# Side-chain swaps in a nanobody against ribosomal protein uL29

The target is large ribosomal subunit protein uL29 from a Candidatus Diapherotrites archaeon.

Target sequence: MKINEIKAMSEQTLQEQVAIFKADLAREKALVAGGTRPDNPGKIKSVRKTIARLLTVLNAKKREEKIKKNKK

Starting nanobody, numbered sequentially along the chain: QVQLVESGGGLVQAGDSLRLSCAASGRTDSISIMGWFRQAPGKERERVASISARTGSTDYADSVKGRFTISRDNAKRTLYLQMNTLKPEDTAVYYCAAFSYDGNFYWGQGTQVTVSS

Folding the sequences together gives this model.
């Protein structure tokens, strides 16, 4: 399961991977906007889905850290 | 689309060193991050170390910091884990893993590392 494997990444690694995937998405979207067909027609959809999963896990980790802080 | 094959495991004594290798083949240009995981009997698989294919940034589990070093060949086809000052607690099956830009994880078959006292 992809979500369980993503949970194994540290918060620092998740933040970096989100940034890397967002940059890759922006590049792919710019190529399509310029009239270039992507080699992989499903890549934009797949990258968006992966970003969403990374953010879901990252945000859950941040919420857990906030709860721990408030608990002392 | 990515195949990973580990090697270098074995039986060693506490204090010894081992170097694990992971040969990557297939669509290796699509890899965003690689790493090593390990699983001891009766325990959950845990992250050991990772390295970003884009930036070279590394991340280590606290239990291995200062003892293990992750690195990659410049050709980006081989991942290494140098394990120094091995302890019985390091005994596990070690897995090479890769995360692709397509959102898929790829895993090797694992290599057994056994550290006796």

Every structure and binding effect here is computed, not measured.

## 1. F105W

In the binder's CDR3, F105 rests against the target's E5, I6 and M9. What does a larger ring do here?

F105W is predicted to be harmful, so the starting design remains the baseline. Tryptophan keeps E5 and M9 but loses I6. The binder's I33 and R47 gain packing on the target's M9 and A8, apparently too little to offset a poorer ring fit.

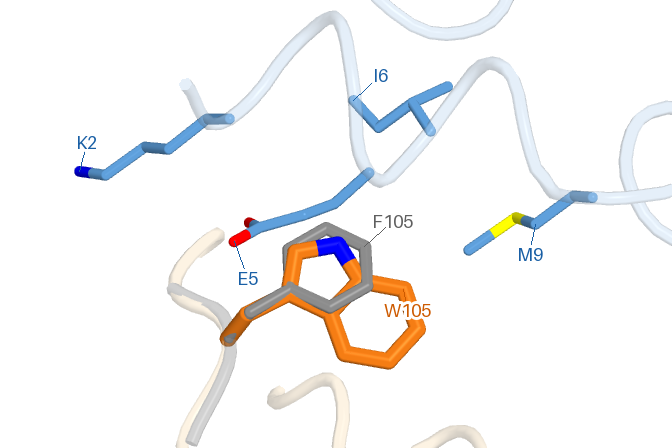
F105W beside target K2, E5, I6 and M9, with the old side chain gray, the new one orange and target residues blue. Throughout, dashed lines are the polar contacts of just the one model drawn; the text counts only contacts that most of the models share.

## 2. F99Y

The binder's F99, also in CDR3, sits among the target's M9, F21, T50 and L54. Is there room for a hydroxyl?

Predicted binding is sharply reduced by F99Y, and the candidate cannot be placed reliably. This pocket is largely nonpolar, so the hydroxyl may be crowded or buried without a partner.

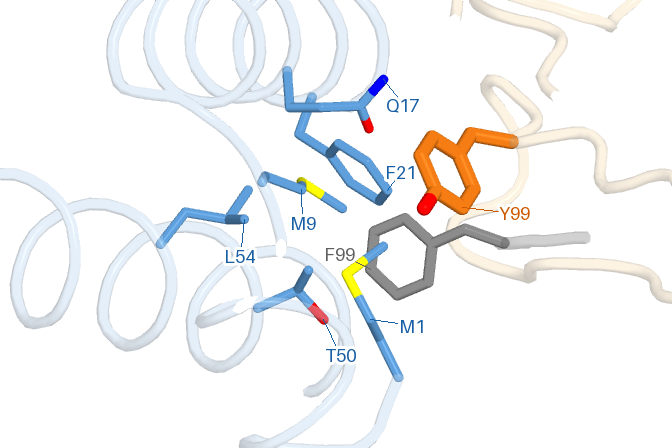
F99Y among target M9, F21, T50 and L54.

## 3. S57D

S57, in the binder's CDR2, only grazes the target's E16. How does aspartate fare there?

S57D is predicted to weaken binding, and its position on the target becomes uncertain. Repulsion between the new negative charge and E16 is a likely cause.

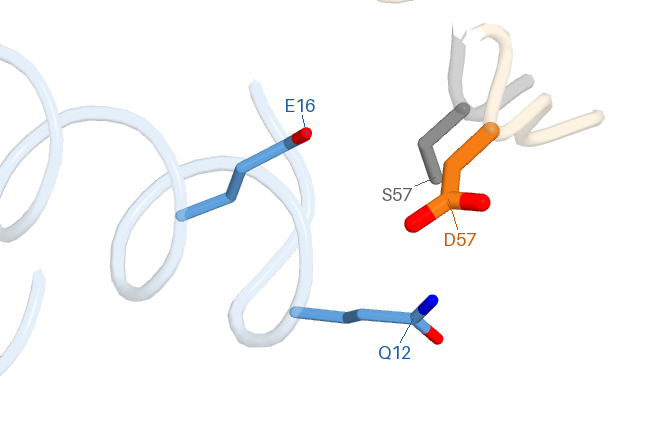
S57D near target Q12 and E16.

## 4. S32L

In CDR1, the binder's S32 hydrogen-bonds to the target's Q17 and touches F21. What if leucine takes its place?

The S32L candidate is far less likely to bind, by the model, and has no dependable binding geometry. Leucine cannot make a side-chain hydrogen bond, and its bulk may also interfere.

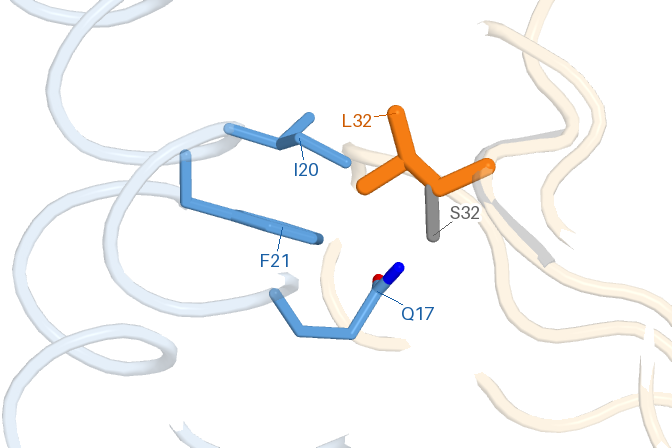
S32L laid onto the earlier design's pose, near target Q17, I20 and F21.

## 5. I33A

Next door, the binder's I33 leans on the target's Q17. What follows from trimming it to alanine?

I33A is predicted to be helpful and joins the baseline. Alanine hardly reaches Q17, but the binder's S50 gains a hydrogen bond to the target's T13. Removing bulk may let neighboring polar groups settle closer to the target helix.

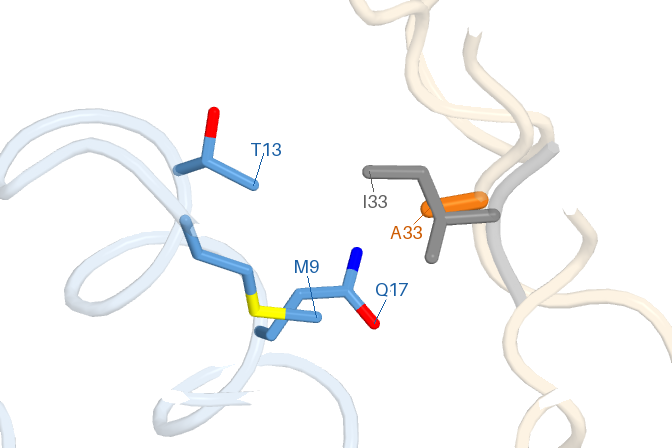
I33A with target M9, T13 and Q17.

## 6. F105K

The binder's F105 still contacts the target's E5, I6 and M9. With acidic E5 so close, how does lysine do?

F105K is predicted to weaken binding greatly, leaving no trustworthy arrangement of the complex. Any attraction to E5 probably cannot replace a ring lying against I6 and M9.

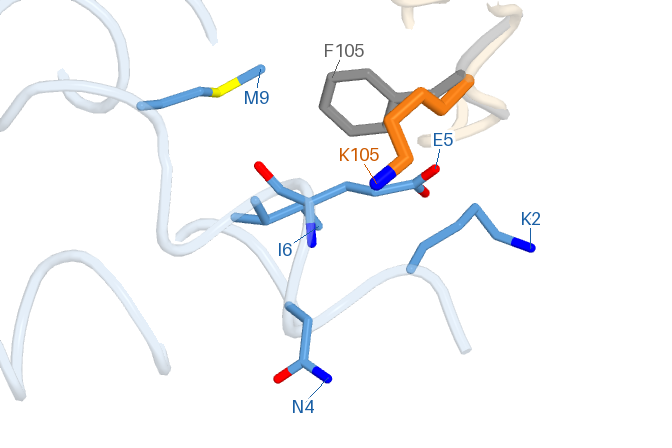
F105K laid onto the earlier design's pose, near target E5, I6 and M9.

## 7. S32A

The binder's S32 now hydrogen-bonds to the target's Q17 through both backbone and side chain. Is small size all it needs?

With S32A, predicted binding is greatly reduced and the placement is unreliable. Alanine adds no bulk, which points to the serine hydroxyl itself as important.

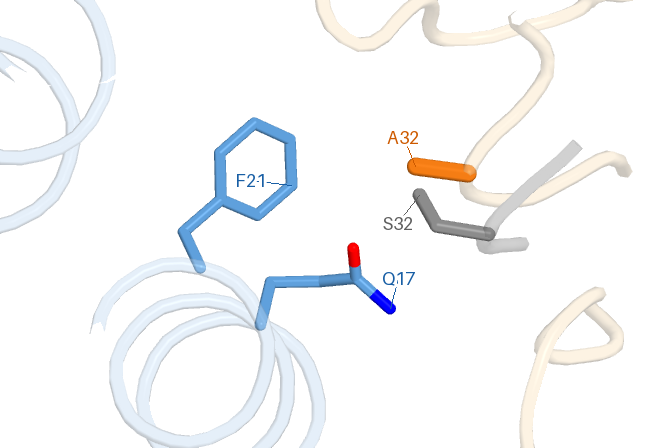
S32A beside target Q17 and F21.

## 8. S32N

Can another polar residue take over the bonds between the binder's S32 and the target's Q17?

S32N is predicted to be very harmful, with no well-defined complex. Asparagine can hydrogen-bond, but its longer side chain probably puts the bonding atoms in the wrong place.

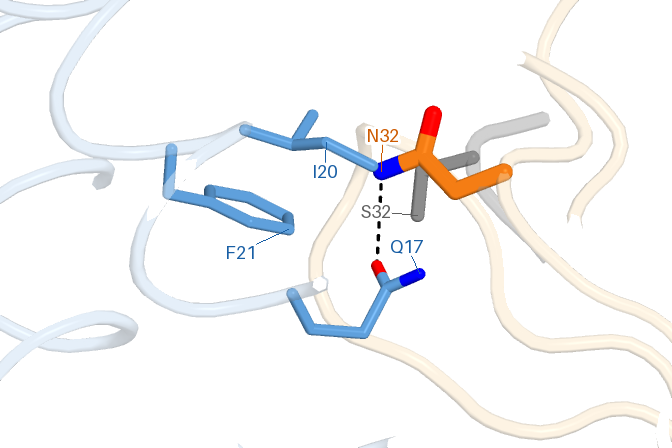
S32N with target Q17, I20 and F21.

## 9. S32M

What about flexible methionine in place of the binder's S32, opposite its target partner Q17?

By the model, S32M is much less likely to bind, and its docking is uncertain. Flexibility seems to be no substitute for a short hydroxyl-bearing side chain.

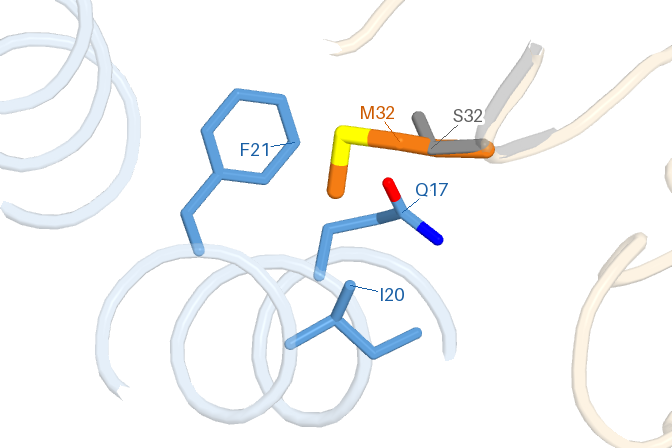
S32M laid onto the earlier design's pose, near target Q17, I20 and F21.

## 10. D59S

In CDR2, the binder's D59 hydrogen-bonds to the target's S10 and T13 and lies against Q12. Will serine serve?

D59S is predicted to weaken binding severely, and no convincing placement emerges. Serine likely lacks the reach and the charged oxygens that let aspartate engage these hydroxyl-bearing residues at the start of a helix.

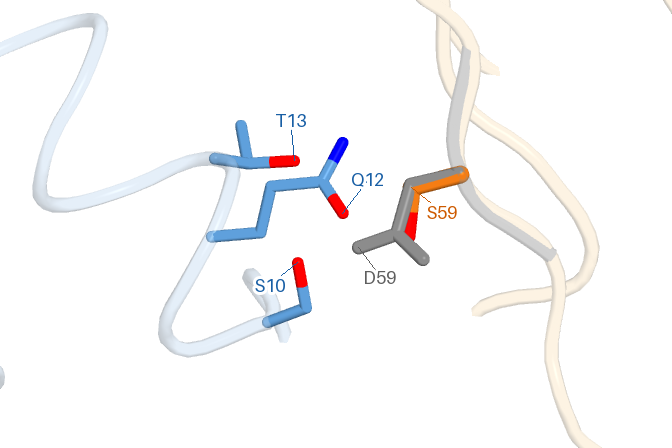
D59S laid onto the earlier design's pose, near target S10, Q12 and T13.

## 11. F105L

Does the binder's F105 need a ring to cover the target's E5, I6 and M9, or will leucine do?

Predicted binding is much reduced with F105L, and the model cannot settle on a complex. Hydrophobicity alone seems insufficient, perhaps because leucine lacks the broad, flat face.

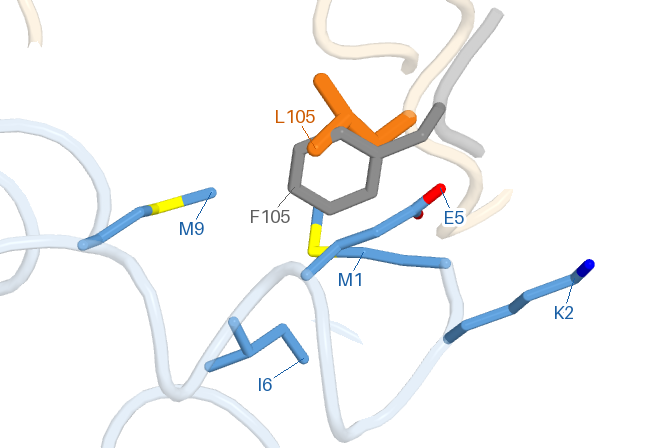
F105L with target E5, I6 and M9.

## 12. F105E

What happens when glutamate replaces the binder's F105 against the target's E5, I6 and M9?

F105E is predicted to be strongly harmful, and its orientation is in doubt. It removes the ring and brings an acid near E5, probably adding repulsion to lost packing.

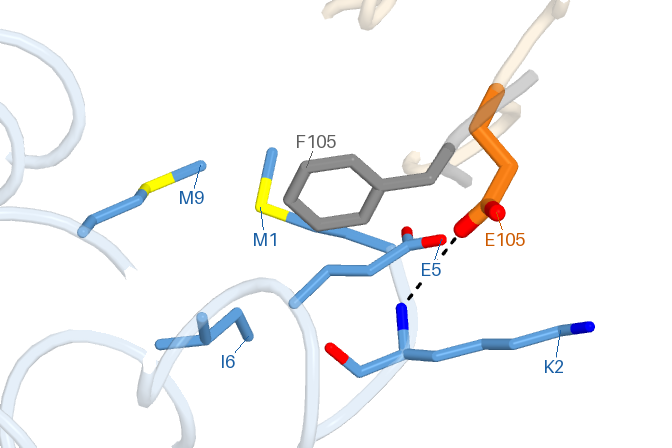
F105E with target K2, E5, I6 and M9.

## 13. S52N

The binder's S52, in CDR2, hydrogen-bonds to the target's E16. How does an amide compare?

S52N is predicted to strengthen binding and is carried forward with I33A. Asparagine keeps the bond to E16, while the binder's S57 gains one to that glutamate and T55 loses its own. The binder's R47 also picks up packing on the target's S10. The benefit may come from a better arrangement of donors around E16.

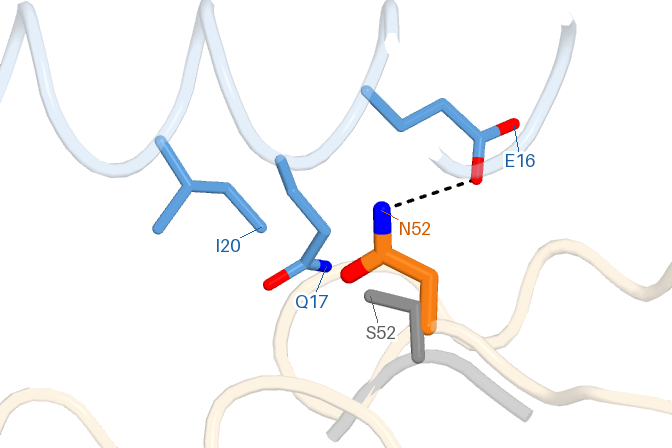
S52N beside target E16, Q17 and I20.

## 14. N52R

The binder's new N52 bonds to the target's negatively charged E16. What would arginine make of that partner?

The N52R candidate is far less likely to bind, by the model, and lacks a credible placement. Despite its complementary charge, arginine is probably too long for a site that accommodates serine and asparagine.

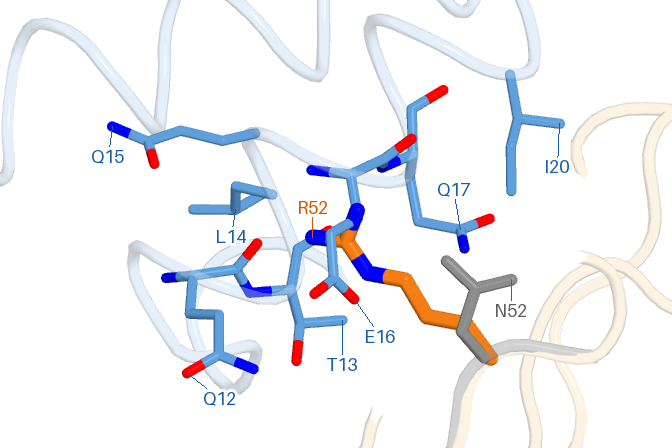
N52R laid onto the earlier design's pose, near target T13, E16, Q17 and I20.

## 15. F105Y

Tyrosine preserves the ring that the binder's F105 sets against the target's E5, I6 and M9. Does its hydroxyl matter?

F105Y is predicted to do substantial harm, and the complex is poorly defined. Together with the other swaps here, this suggests a site closely matched to phenylalanine's shape and nonpolar edge.

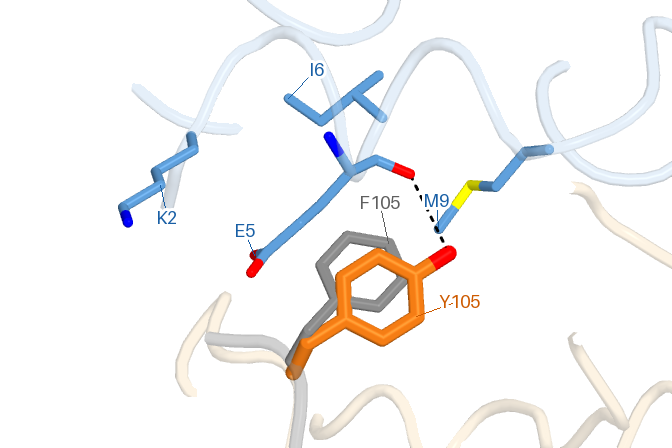
F105Y with target K2, E5, I6 and M9.

## 16. Y101T

In CDR3, the binder's Y101 lies against the target's I20 and D24. What does the much smaller threonine do?

Predicted binding is improved, and Y101T enters the baseline. Threonine gives up those contacts and touches the target's F21 instead, while the binder's S32 gains packing on I20. Losing the ring may let CDR1 and CDR3 fit the helix more closely.

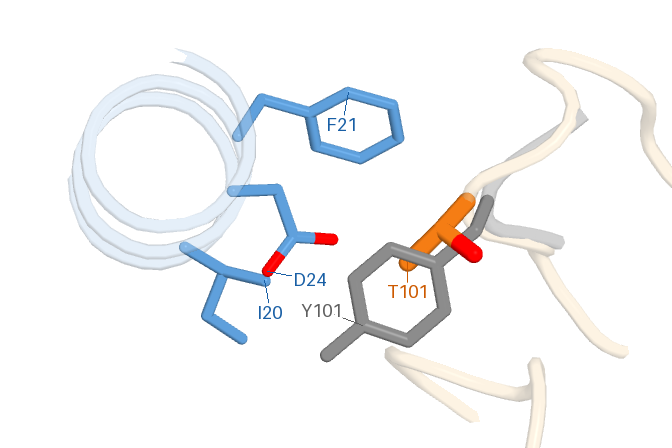
Y101T with target I20, F21 and D24.

## 17. S32L

The binder's S32 now touches the target's nonpolar I20 as well as bonding to Q17. Does leucine behave differently in this setting?

S32L is again predicted to weaken binding drastically, without a reliable fit. The hydroxyl's bond to Q17 probably still matters more than any packing leucine could offer.

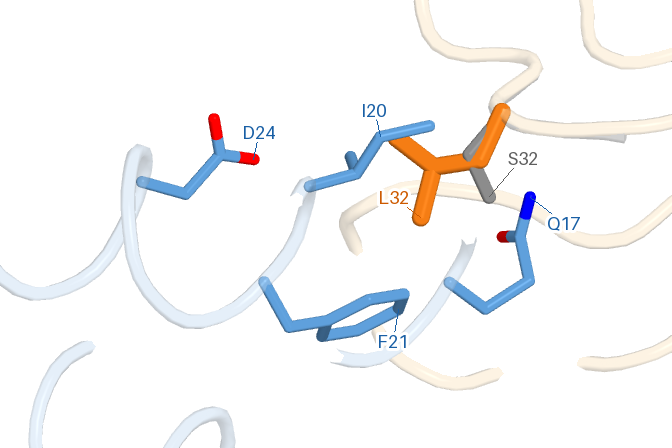
S32L laid onto the earlier design's pose, near target Q17, I20, F21 and D24.

## 18. S57N

The binder's S57 now hydrogen-bonds to the target's Q12 and E16. How does asparagine fare between them?

Predicted binding is essentially unchanged with S57N, and the baseline keeps serine. Asparagine retains the bond to E16 but loses Q12. Its tolerance suggests that aspartate's problem was charge rather than size, though that swap was made on an earlier baseline.

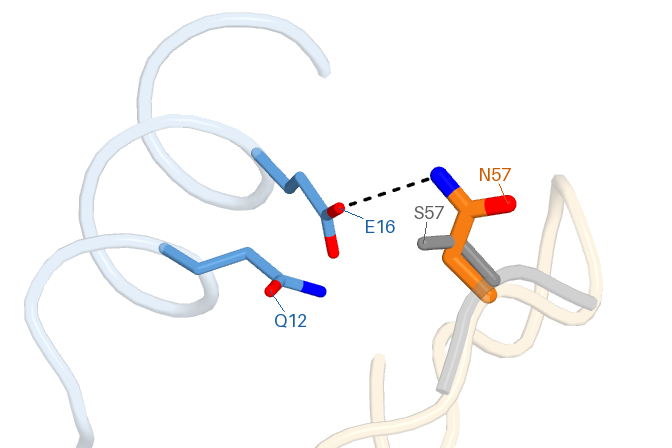
S57N near target Q12 and E16.

## The resulting design

The best candidate carries I33A/S52N/Y101T. It has a confidently modelled interface and is predicted to bind far better than the starting nanobody.

Final sequence: QVQLVESGGGLVQAGDSLRLSCAASGRTDSISAMGWFRQAPGKERERVASINARTGSTDYADSVKGRFTISRDNAKRTLYLQMNTLKPEDTAVYYCAAFSTDGNFYWGQGTQVTVSS

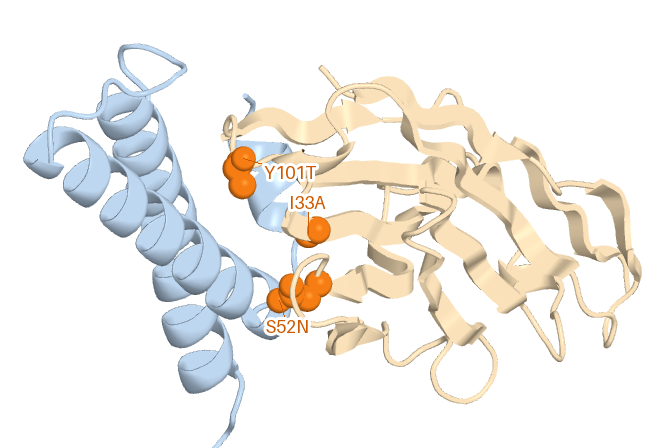
The final complex, with the target pale blue, the binder pale orange and the side chains changed from the start as orange spheres.

## What this target wants from a binder

The predictions favor phenylalanine at binder positions 99 and 105. F99 sits among the target's M9, Q17, F21, T50 and L54, while F105 covers E5, I6 and M9. Even tyrosine is strongly disfavored at both.

They also favor precisely sized polar side chains: serine at binder position 32 for the target's Q17, aspartate at 59 for S10, and short neutral donors for E16, with asparagine at 52 and serine or asparagine at 57. Small residues are preferred at 33 and 101, where alanine and threonine appear to let their neighbors engage.

The final model also pairs the binder's R54 with the target's D24 in a salt bridge, and sets framework residues F37, R47 and W107 against the target's A8, S10 and E5, respectively. No swap tests their importance.

By these predictions, a design should avoid an acid or a long arginine facing E16, any charge in place of F105, and shortening D59 or replacing S32.